Editing a nanobody against an MGMT family protein

The starting design is a nanobody that rests its three CDR loops and part of its framework against helices and loops of an MGMT family protein from Armatimonadota. All structures and binding outcomes here are computed predictions, not laboratory measurements.

Target sequence: MTTNYDGKGLASELYERVAEIPEGYATSYSALGRSLSRPVSGLLVGKWMHRCPSDHPWWRVLAADGSLVVGRKDPMAGHEQRERLEAEGFAFTADGCLIFGERFWEP

Starting nanobody: QVQLVESGGGLVQAGGSLRLSCAASGRTSGIDIMAWFRQAPGKEREFVAAVSWSGSTSYADSVKGRFTISRDNAKNTVFLQMNSLKPEDTAVYYCAARVYDPSVPPLWQKVYWGQGTQVTVSS

The predicted pose of the binder on its target:
């Protein structure tokens, strides 16, 4: 018997988890990966986030060190991510890393 | 397709001013953001300023109070007025435009880039 979880089922599960991140909170690729029914690496989560639906809070997911890694390949998207996070009350270090504080969401 | 052409770069002494222009042509309907980025040799391209089609603006901390972005919607042109220039502002300045398409994921939106204009600030 084959399963349909290979990547597509887990990616859908990931997007459902992303939809649960509350406003004013943010989480990491690795935390999301650990939360899935079959844990996956933060790297794979990052790849799947590129297809995150438009009605999901994609901007609330970033590297555990606070860096906005989306901006390395897509500077415009990186800027949008920062703007949305600032609008939700997050601060950034001088190096451009988000300061999670007590607003890290553990799925 | 969207073509972006920057102009207005050059050599200027520290404390001086330059005004950059970026004209968009082609299929410009759907552009929801125009922006300036810059890249110094050996560094990553960094955000400078953006303006939305509604006129909302944003700026990098390093340029706030010195640079002003504005847009002429009739000509699909964006400007960057750069005052109080410092040697650290030396870079190639790139214009960018994002075309919004609601049928694709947010991270797949099409972004067009100009070829860049050199700004050199001497001490």
């Amino acid at each position: 018997m084959t399963t349909n979880y290979d990547g597509k089922g887990l990616a859908s599960e990931l997007y459902e988890r992303v939809a649960e991140i509350p406003e004013g909170y943010a989480t990491s690729y690795s935390a999301l990966g650990r939360s899935l029914s079959r844990p996956v690496s933060g790297l794979l989560v990052g790849k799947w986030m590129h297809r995150c639906p438009s009605d999901h809070p994609w901007w609330r997911v970033l590297a555990a060190d606070g860096s906005l890694v989306v901006g390395r390949k897509d500077p415009m998207a990186g800027h949008e991510q920062r703007e949305r996070l600032e609008a939700e009350g997050f601060a950034f270090t001088a190096d451009g890393c988000l300061i999670f504080g007590e607003r890290f969401w553990e799925p | 397709q969207v073509q972006l052409v920057e102009s207005g770069g050059g050599l200027v002494q520290a404390g001086g001013s330059l005004r950059l222009s970026c004209a968009a042509s082609g299929r410009t309907s759907g552009i929801d953001i125009m922006a300036w980025f810059r890249q110094a040799p050996g560094k990553e391209r960094e955000f400078v300023a953006a303006v939305s089609w509604s006129g909302s603006t944003s700026y990098a901390d390093s340029v706030k109070g010195r640079f002003t972005i504005s847009r002429d919607n009739a000509k699909n042109t964006v400007f960057l007025q750069m005052n109080s220039l410092k040697p650290e502002d030396t870079a190639v300045y790139y214009c960018a435009a994002r075309v919004y398409d609601p049928s694709v994921p947010p991270l797949w939106q099409k972004v067009y880039w100009g070829q860049g204009t050199q700004v050199t600030v001497s001490s």

Numbering runs sequentially along each chain and follows no antibody scheme. Binder Ile33, Ala35, Phe37, Arg98 and Val111 surround target Met76, while binder Phe47 and Ser58 meet target His79. CDR3 residues Pro105 to Trp108 cover a patch that includes target His50, Arg51 and Trp58. Each round edits the reference, the best design so far.

Problem: In round 1, what does Pro106Val in CDR3 do?

Solution: The modelled interface deteriorates. Proline lies against target Pro53, Ser54 and Trp58, whereas valine keeps only Trp58, and binder Leu107 loses its own contact with that ring. Thinner coverage of this loop is the likely cost.

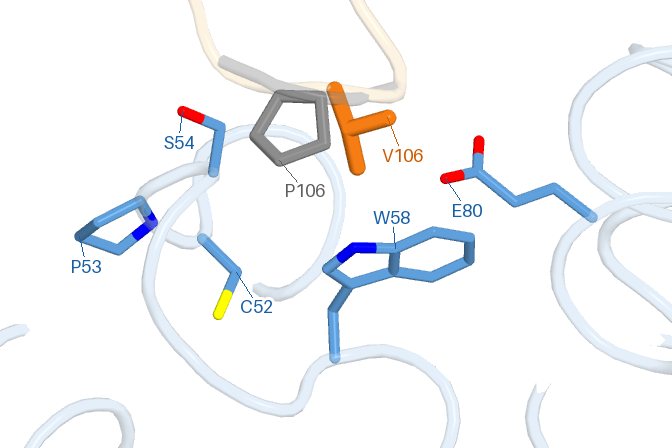
Pro106Val beside target Pro53, Ser54 and Trp58, with the old side chain gray, the new one orange and target residues blue. Here and below, any dashes link polar atoms that lie close in one sampled model; the text goes by what most predictions agree on, which may be fewer bonds.

Problem: How does Leu107Tyr in CDR3 fare in round 2?

Solution: It is predicted to diminish binding. Tyrosine retains leucine's contacts with target His50, Trp58 and Val70 and adds Met49 and Ala77, but binder Pro106 leaves target Pro53. The larger ring may displace its neighbor, though the contacts alone do not settle this.

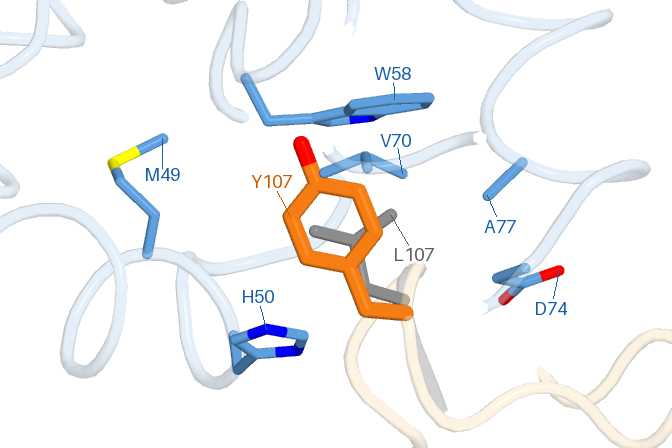
Leu107Tyr among target Met49, His50, Trp58 and Val70.

Problem: Round 3 edits each CDR with Ile33Leu/Ala50Thr/Pro105Val. What follows?

Solution: The modelled interface deteriorates sharply, and the nanobody cannot be placed reliably. In the reference, Ile33 touches target Met76, Ala50 grazes target His79 and Pro105 leans on target Arg51. No single edit can be blamed.

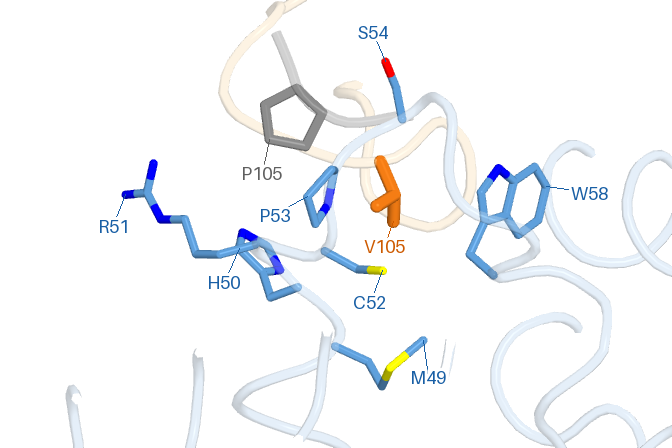
Pro105Val near target Arg51, Cys52 and Pro53.

Problem: What comes of Trp53Arg/Pro106Val/Gln109Gly, spanning CDR2 and CDR3, in round 4?

Solution: Predicted binding diminishes greatly, leaving no trustworthy pose. Binder Trp53 and Gln109 have no stable target partners to lose. Valine at 106 is already unfavorable alone, and the part played by the other edits is unclear.

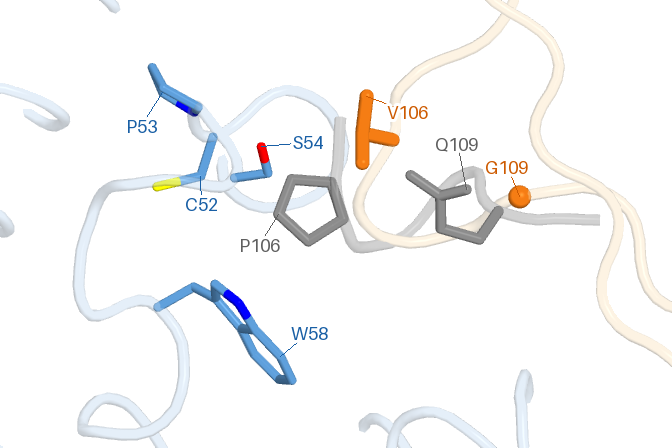
Pro106Val and Gln109Gly with target Pro53, Ser54 and Trp58.

Problem: How does CDR3 respond to Leu107Gly/Trp108Met/Val111Ile in round 5?

Solution: The modelled interface deteriorates severely, and its geometry becomes uncertain. Glycine removes the side chain that meets target His50, Trp58 and Val70. Methionine replaces a tryptophan that hydrogen-bonds to the target His50 backbone, and isoleucine adds bulk beside target Met76. Any of these could contribute, and the starting design remains the reference.

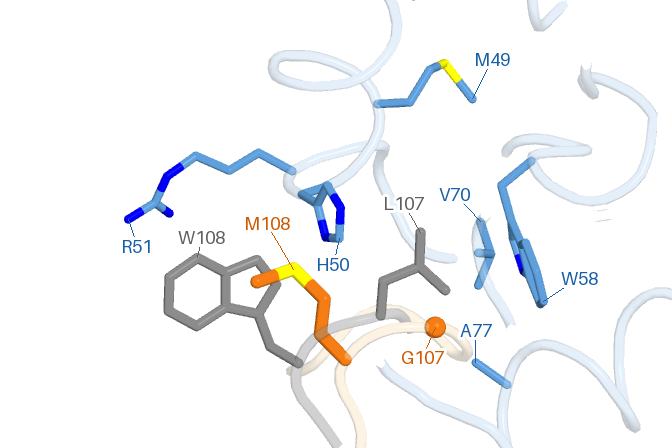
Leu107Gly and Trp108Met, laid onto the earlier pose, near target His50, Arg51 and Trp58.

Problem: In round 6, what is the effect of Gln109Arg in CDR3?

Solution: It is predicted to boost binding and enters the reference. Glutamine has no lasting partner, but the longer, positive arginine forms a salt bridge with target Glu80. The pose shifts, moving binder Phe47 from target His79 to Pro75 and bringing binder Asp32 near target Glu80. The new bridge plausibly outweighs that repulsion between acids.

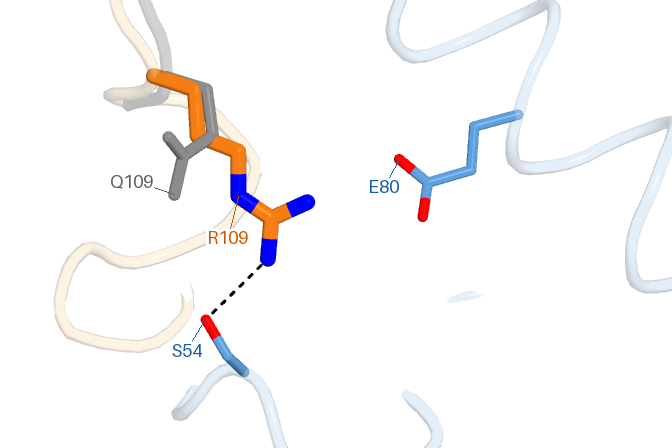
Gln109Arg with target Ser54 and Glu80.

Problem: Where does the CDR3 combination Pro106Val/Arg109Ala/Val111Ile lead in round 7?

Solution: Predicted binding diminishes steeply. Binder positions 106 and 111 still touch target Trp58 and Met76, respectively, but alanine cannot bridge to target Glu80. That loss is the clearest suspect, although binder Ile33 also leaves target His79.

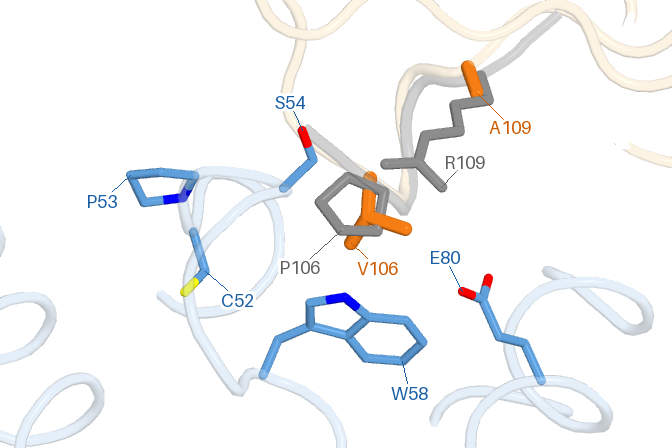
Pro106Val and Arg109Ala near target Trp58 and Glu80.

Problem: What does Pro106Phe in CDR3 do on its own in round 8?

Solution: The modelled interface deteriorates markedly. Phenylalanine keeps proline's contact with target Trp58 and adds Ser54 and Glu80, while several contacts elsewhere revert to their starting arrangement. The ring may fit poorly in this version of the loop, despite touching more residues.

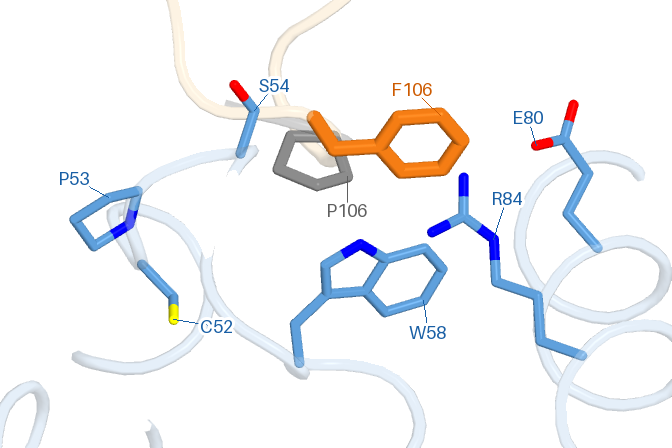
Pro106Phe beside target Ser54, Trp58 and Glu80.

Problem: Round 9 brings Ser52Asp/Pro106Lys/Arg109Leu to CDR2 and CDR3. What happens?

Solution: Binding is predicted to diminish drastically, and no dependable pose emerges. Aspartate puts a negative charge where serine hydrogen-bonds to target Glu83, lysine puts a positive one where proline meets target Trp58, and leucine cannot pair with target Glu80. All three are plausible mismatches.

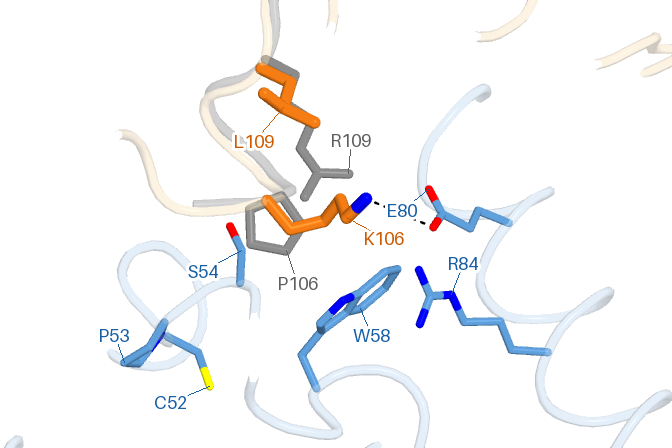
Pro106Lys and Arg109Leu with target Trp58, Glu80 and Arg84.

Problem: How does Ala50Val/Pro105Phe/Trp108Glu, also in CDR2 and CDR3, perform in round 10?

Solution: The modelled interface improves, and all three edits carry forward. Valine keeps alanine's contact with target His79 and reaches Met76. Phenylalanine extends proline's contact with target Arg51 to Cys52 and Pro53. Glutamate trades tryptophan's hydrogen bond to the target His50 backbone for a salt bridge with Arg51. Fuller packing and charge pairing may both help, but neither is isolated.

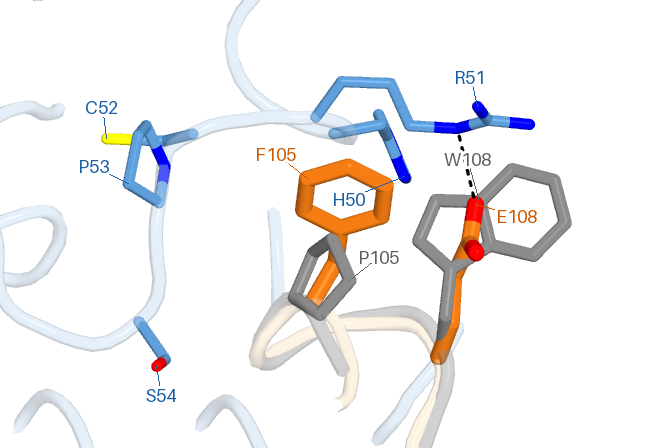
Pro105Phe and Trp108Glu along target His50, Arg51, Cys52 and Pro53.

Problem: What results from Val50Ala/Pro106Phe/Leu107Met in the same two loops in round 11?

Solution: Predicted binding diminishes greatly. Phe106 and Met107 gain backbone hydrogen bonds to target Cys52 and His50, respectively, but position 106 gives up packing against target Pro53 and Ser54. Target Met76 also loses binder residues 50 and 111, and this lost packing may outweigh the new bonds.

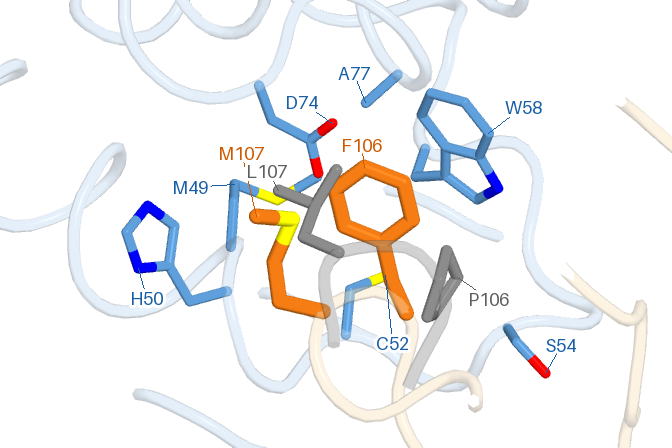
Pro106Phe and Leu107Met near target His50, Cys52 and Trp58.

Problem: In round 12, how does Ser52Ile/Arg109Lys, in CDR2 and CDR3, compare with the reference?

Solution: The modelled interface deteriorates sharply. Isoleucine touches target Glu83 but cannot supply serine's hydrogen bond, and binder Ser58 loses its bond to target His79. Lysine fails to keep the bridge to target Glu80, suggesting that arginine's reach or shape matters along with its charge.

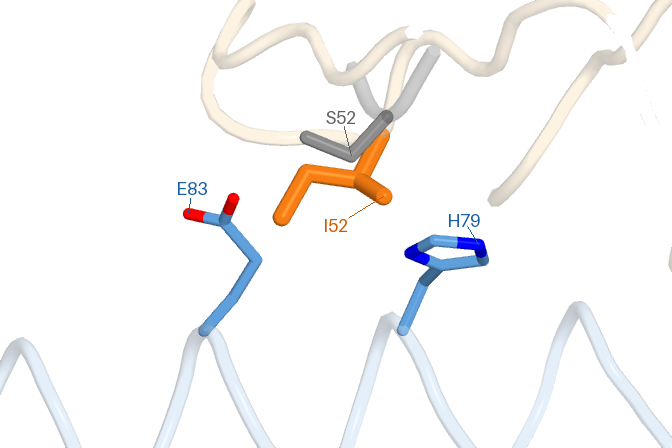
Ser52Ile beside target His79 and Glu83.

Problem: What does Ser58Asp/Phe105Trp change in round 13?

Solution: The pair is predicted to diminish binding. In CDR2, aspartate only brushes target His79, where serine both packs and hydrogen-bonds. In CDR3, tryptophan retains target Arg51 and Cys52 but loses Pro53. Either loss could be responsible.

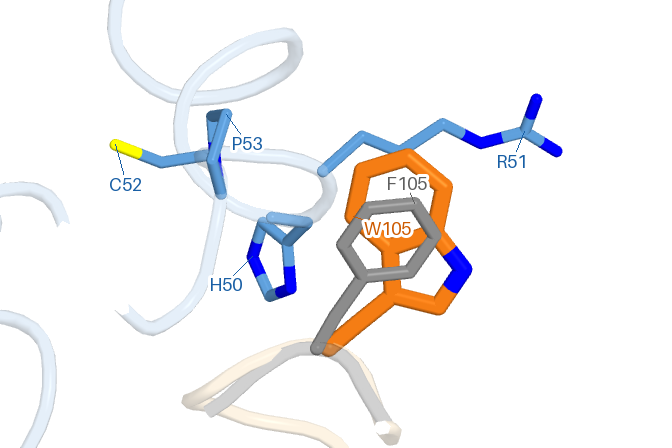
Phe105Trp with target Arg51, Cys52 and Pro53.

Problem: Round 14 makes the adjacent CDR3 edits Phe105Gly/Pro106Phe. How do they fare?

Solution: The modelled interface improves, giving a new reference. Glycine merely skims target Arg51, Cys52 and Pro53, where the old ring lay. Phe106 leaves target Pro53, keeps Ser54 and Trp58, and adds His50, Cys52 and Val70, with a backbone hydrogen bond to Cys52. Binder Asp101 and Val104 gain backbone hydrogen bonds to target Ser54, and binder Arg98 switches from target Glu80 to Asp74. Since Phe106 appears in losing designs when it follows proline or phenylalanine, a flexible glycine may be what lets it settle.

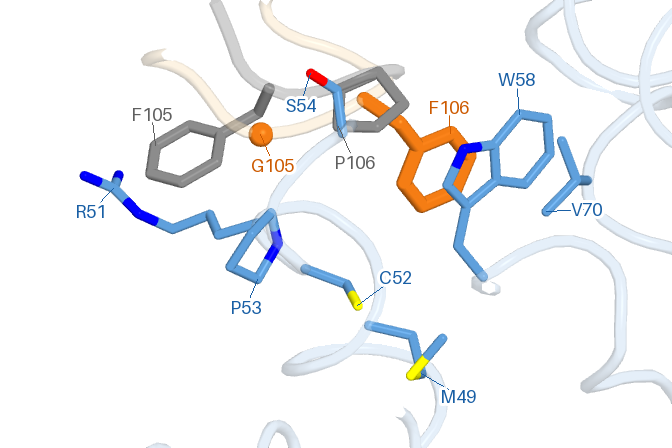
Phe105Gly and Pro106Phe among target Cys52, Ser54, Trp58 and Val70.

Problem: What follows from Thr57Asn/Ser103Ala/Phe106Leu, across CDR2 and CDR3, in round 15?

Solution: Predicted binding diminishes. Binder positions 57 and 103 make glancing contact at most, before or after. Leucine hydrogen-bonds through its backbone to target His50 and Cys52 but packs only against Trp58, so losing the broad aromatic surface is the likeliest cause.

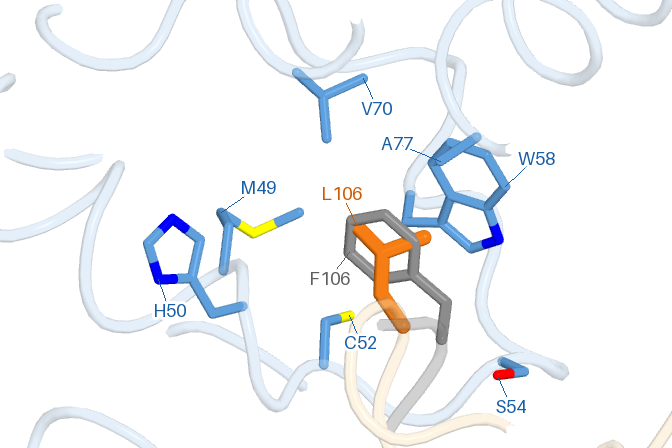
Phe106Leu near target His50, Cys52, Trp58 and Val70.

Problem: In round 16, what does Ser52Pro/Ser56Arg/Leu107Asn do?

Solution: The modelled interface deteriorates severely. In CDR2, proline and arginine rest against target Glu83 without the serines' hydrogen bonds to Glu83 and His79. In CDR3, asparagine keeps leucine's contact with target His50 and hydrogen-bonds to it and Asp74. This apparently cannot compensate, and binder Val50 also loses target Met76. The reference stands.

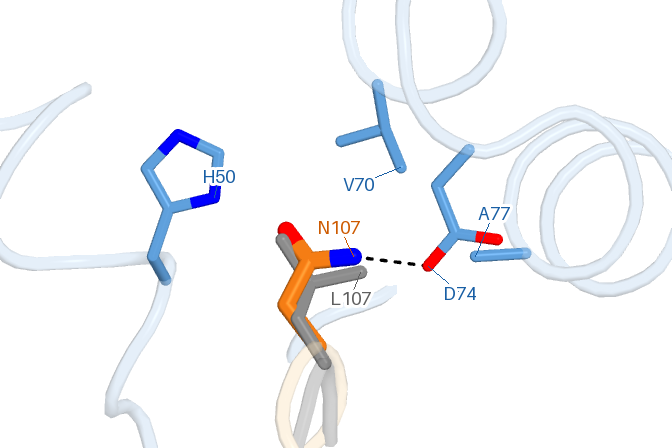
Leu107Asn beside target His50, Val70 and Asp74.

The best design is the one from round 14. It carries Ala50Val/Pro105Gly/Pro106Phe/Trp108Glu/Gln109Arg, and its confidently modelled interface is greatly improved over the start.

Final nanobody: QVQLVESGGGLVQAGGSLRLSCAASGRTSGIDIMAWFRQAPGKEREFVAVVSWSGSTSYADSVKGRFTISRDNAKNTVFLQMNSLKPEDTAVYYCAARVYDPSVGFLERKVYWGQGTQVTVSS

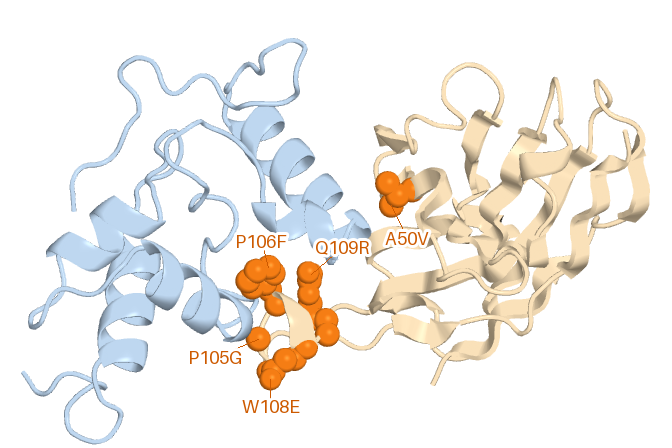
The whole final complex, with the target pale blue, the binder pale orange and side chains that differ from the start as orange spheres.

Against this target, the predictions favor nonpolar cover for target Met76, supplied by binder Ile33, Ala35, Val50 and Val111. They favor small hydroxyl side chains at binder positions 52, 56 and 58 for hydrogen bonds to target His79 and Glu83. Arginine at binder position 109, facing target Glu80, is the only gain shown by a single edit, while glutamate at 108, facing target Arg51, is supported as part of a group. Around target His50 and Trp58, the preferred binder arrangement is Gly105, Phe106 and Leu107.

The predictions argue against valine at binder position 106, tyrosine at 107, and phenylalanine at 106 without the neighboring glycine. Combinations that replace binder Arg109, remove those serine hydrogen bonds or strip packing from target Met76 are also best avoided.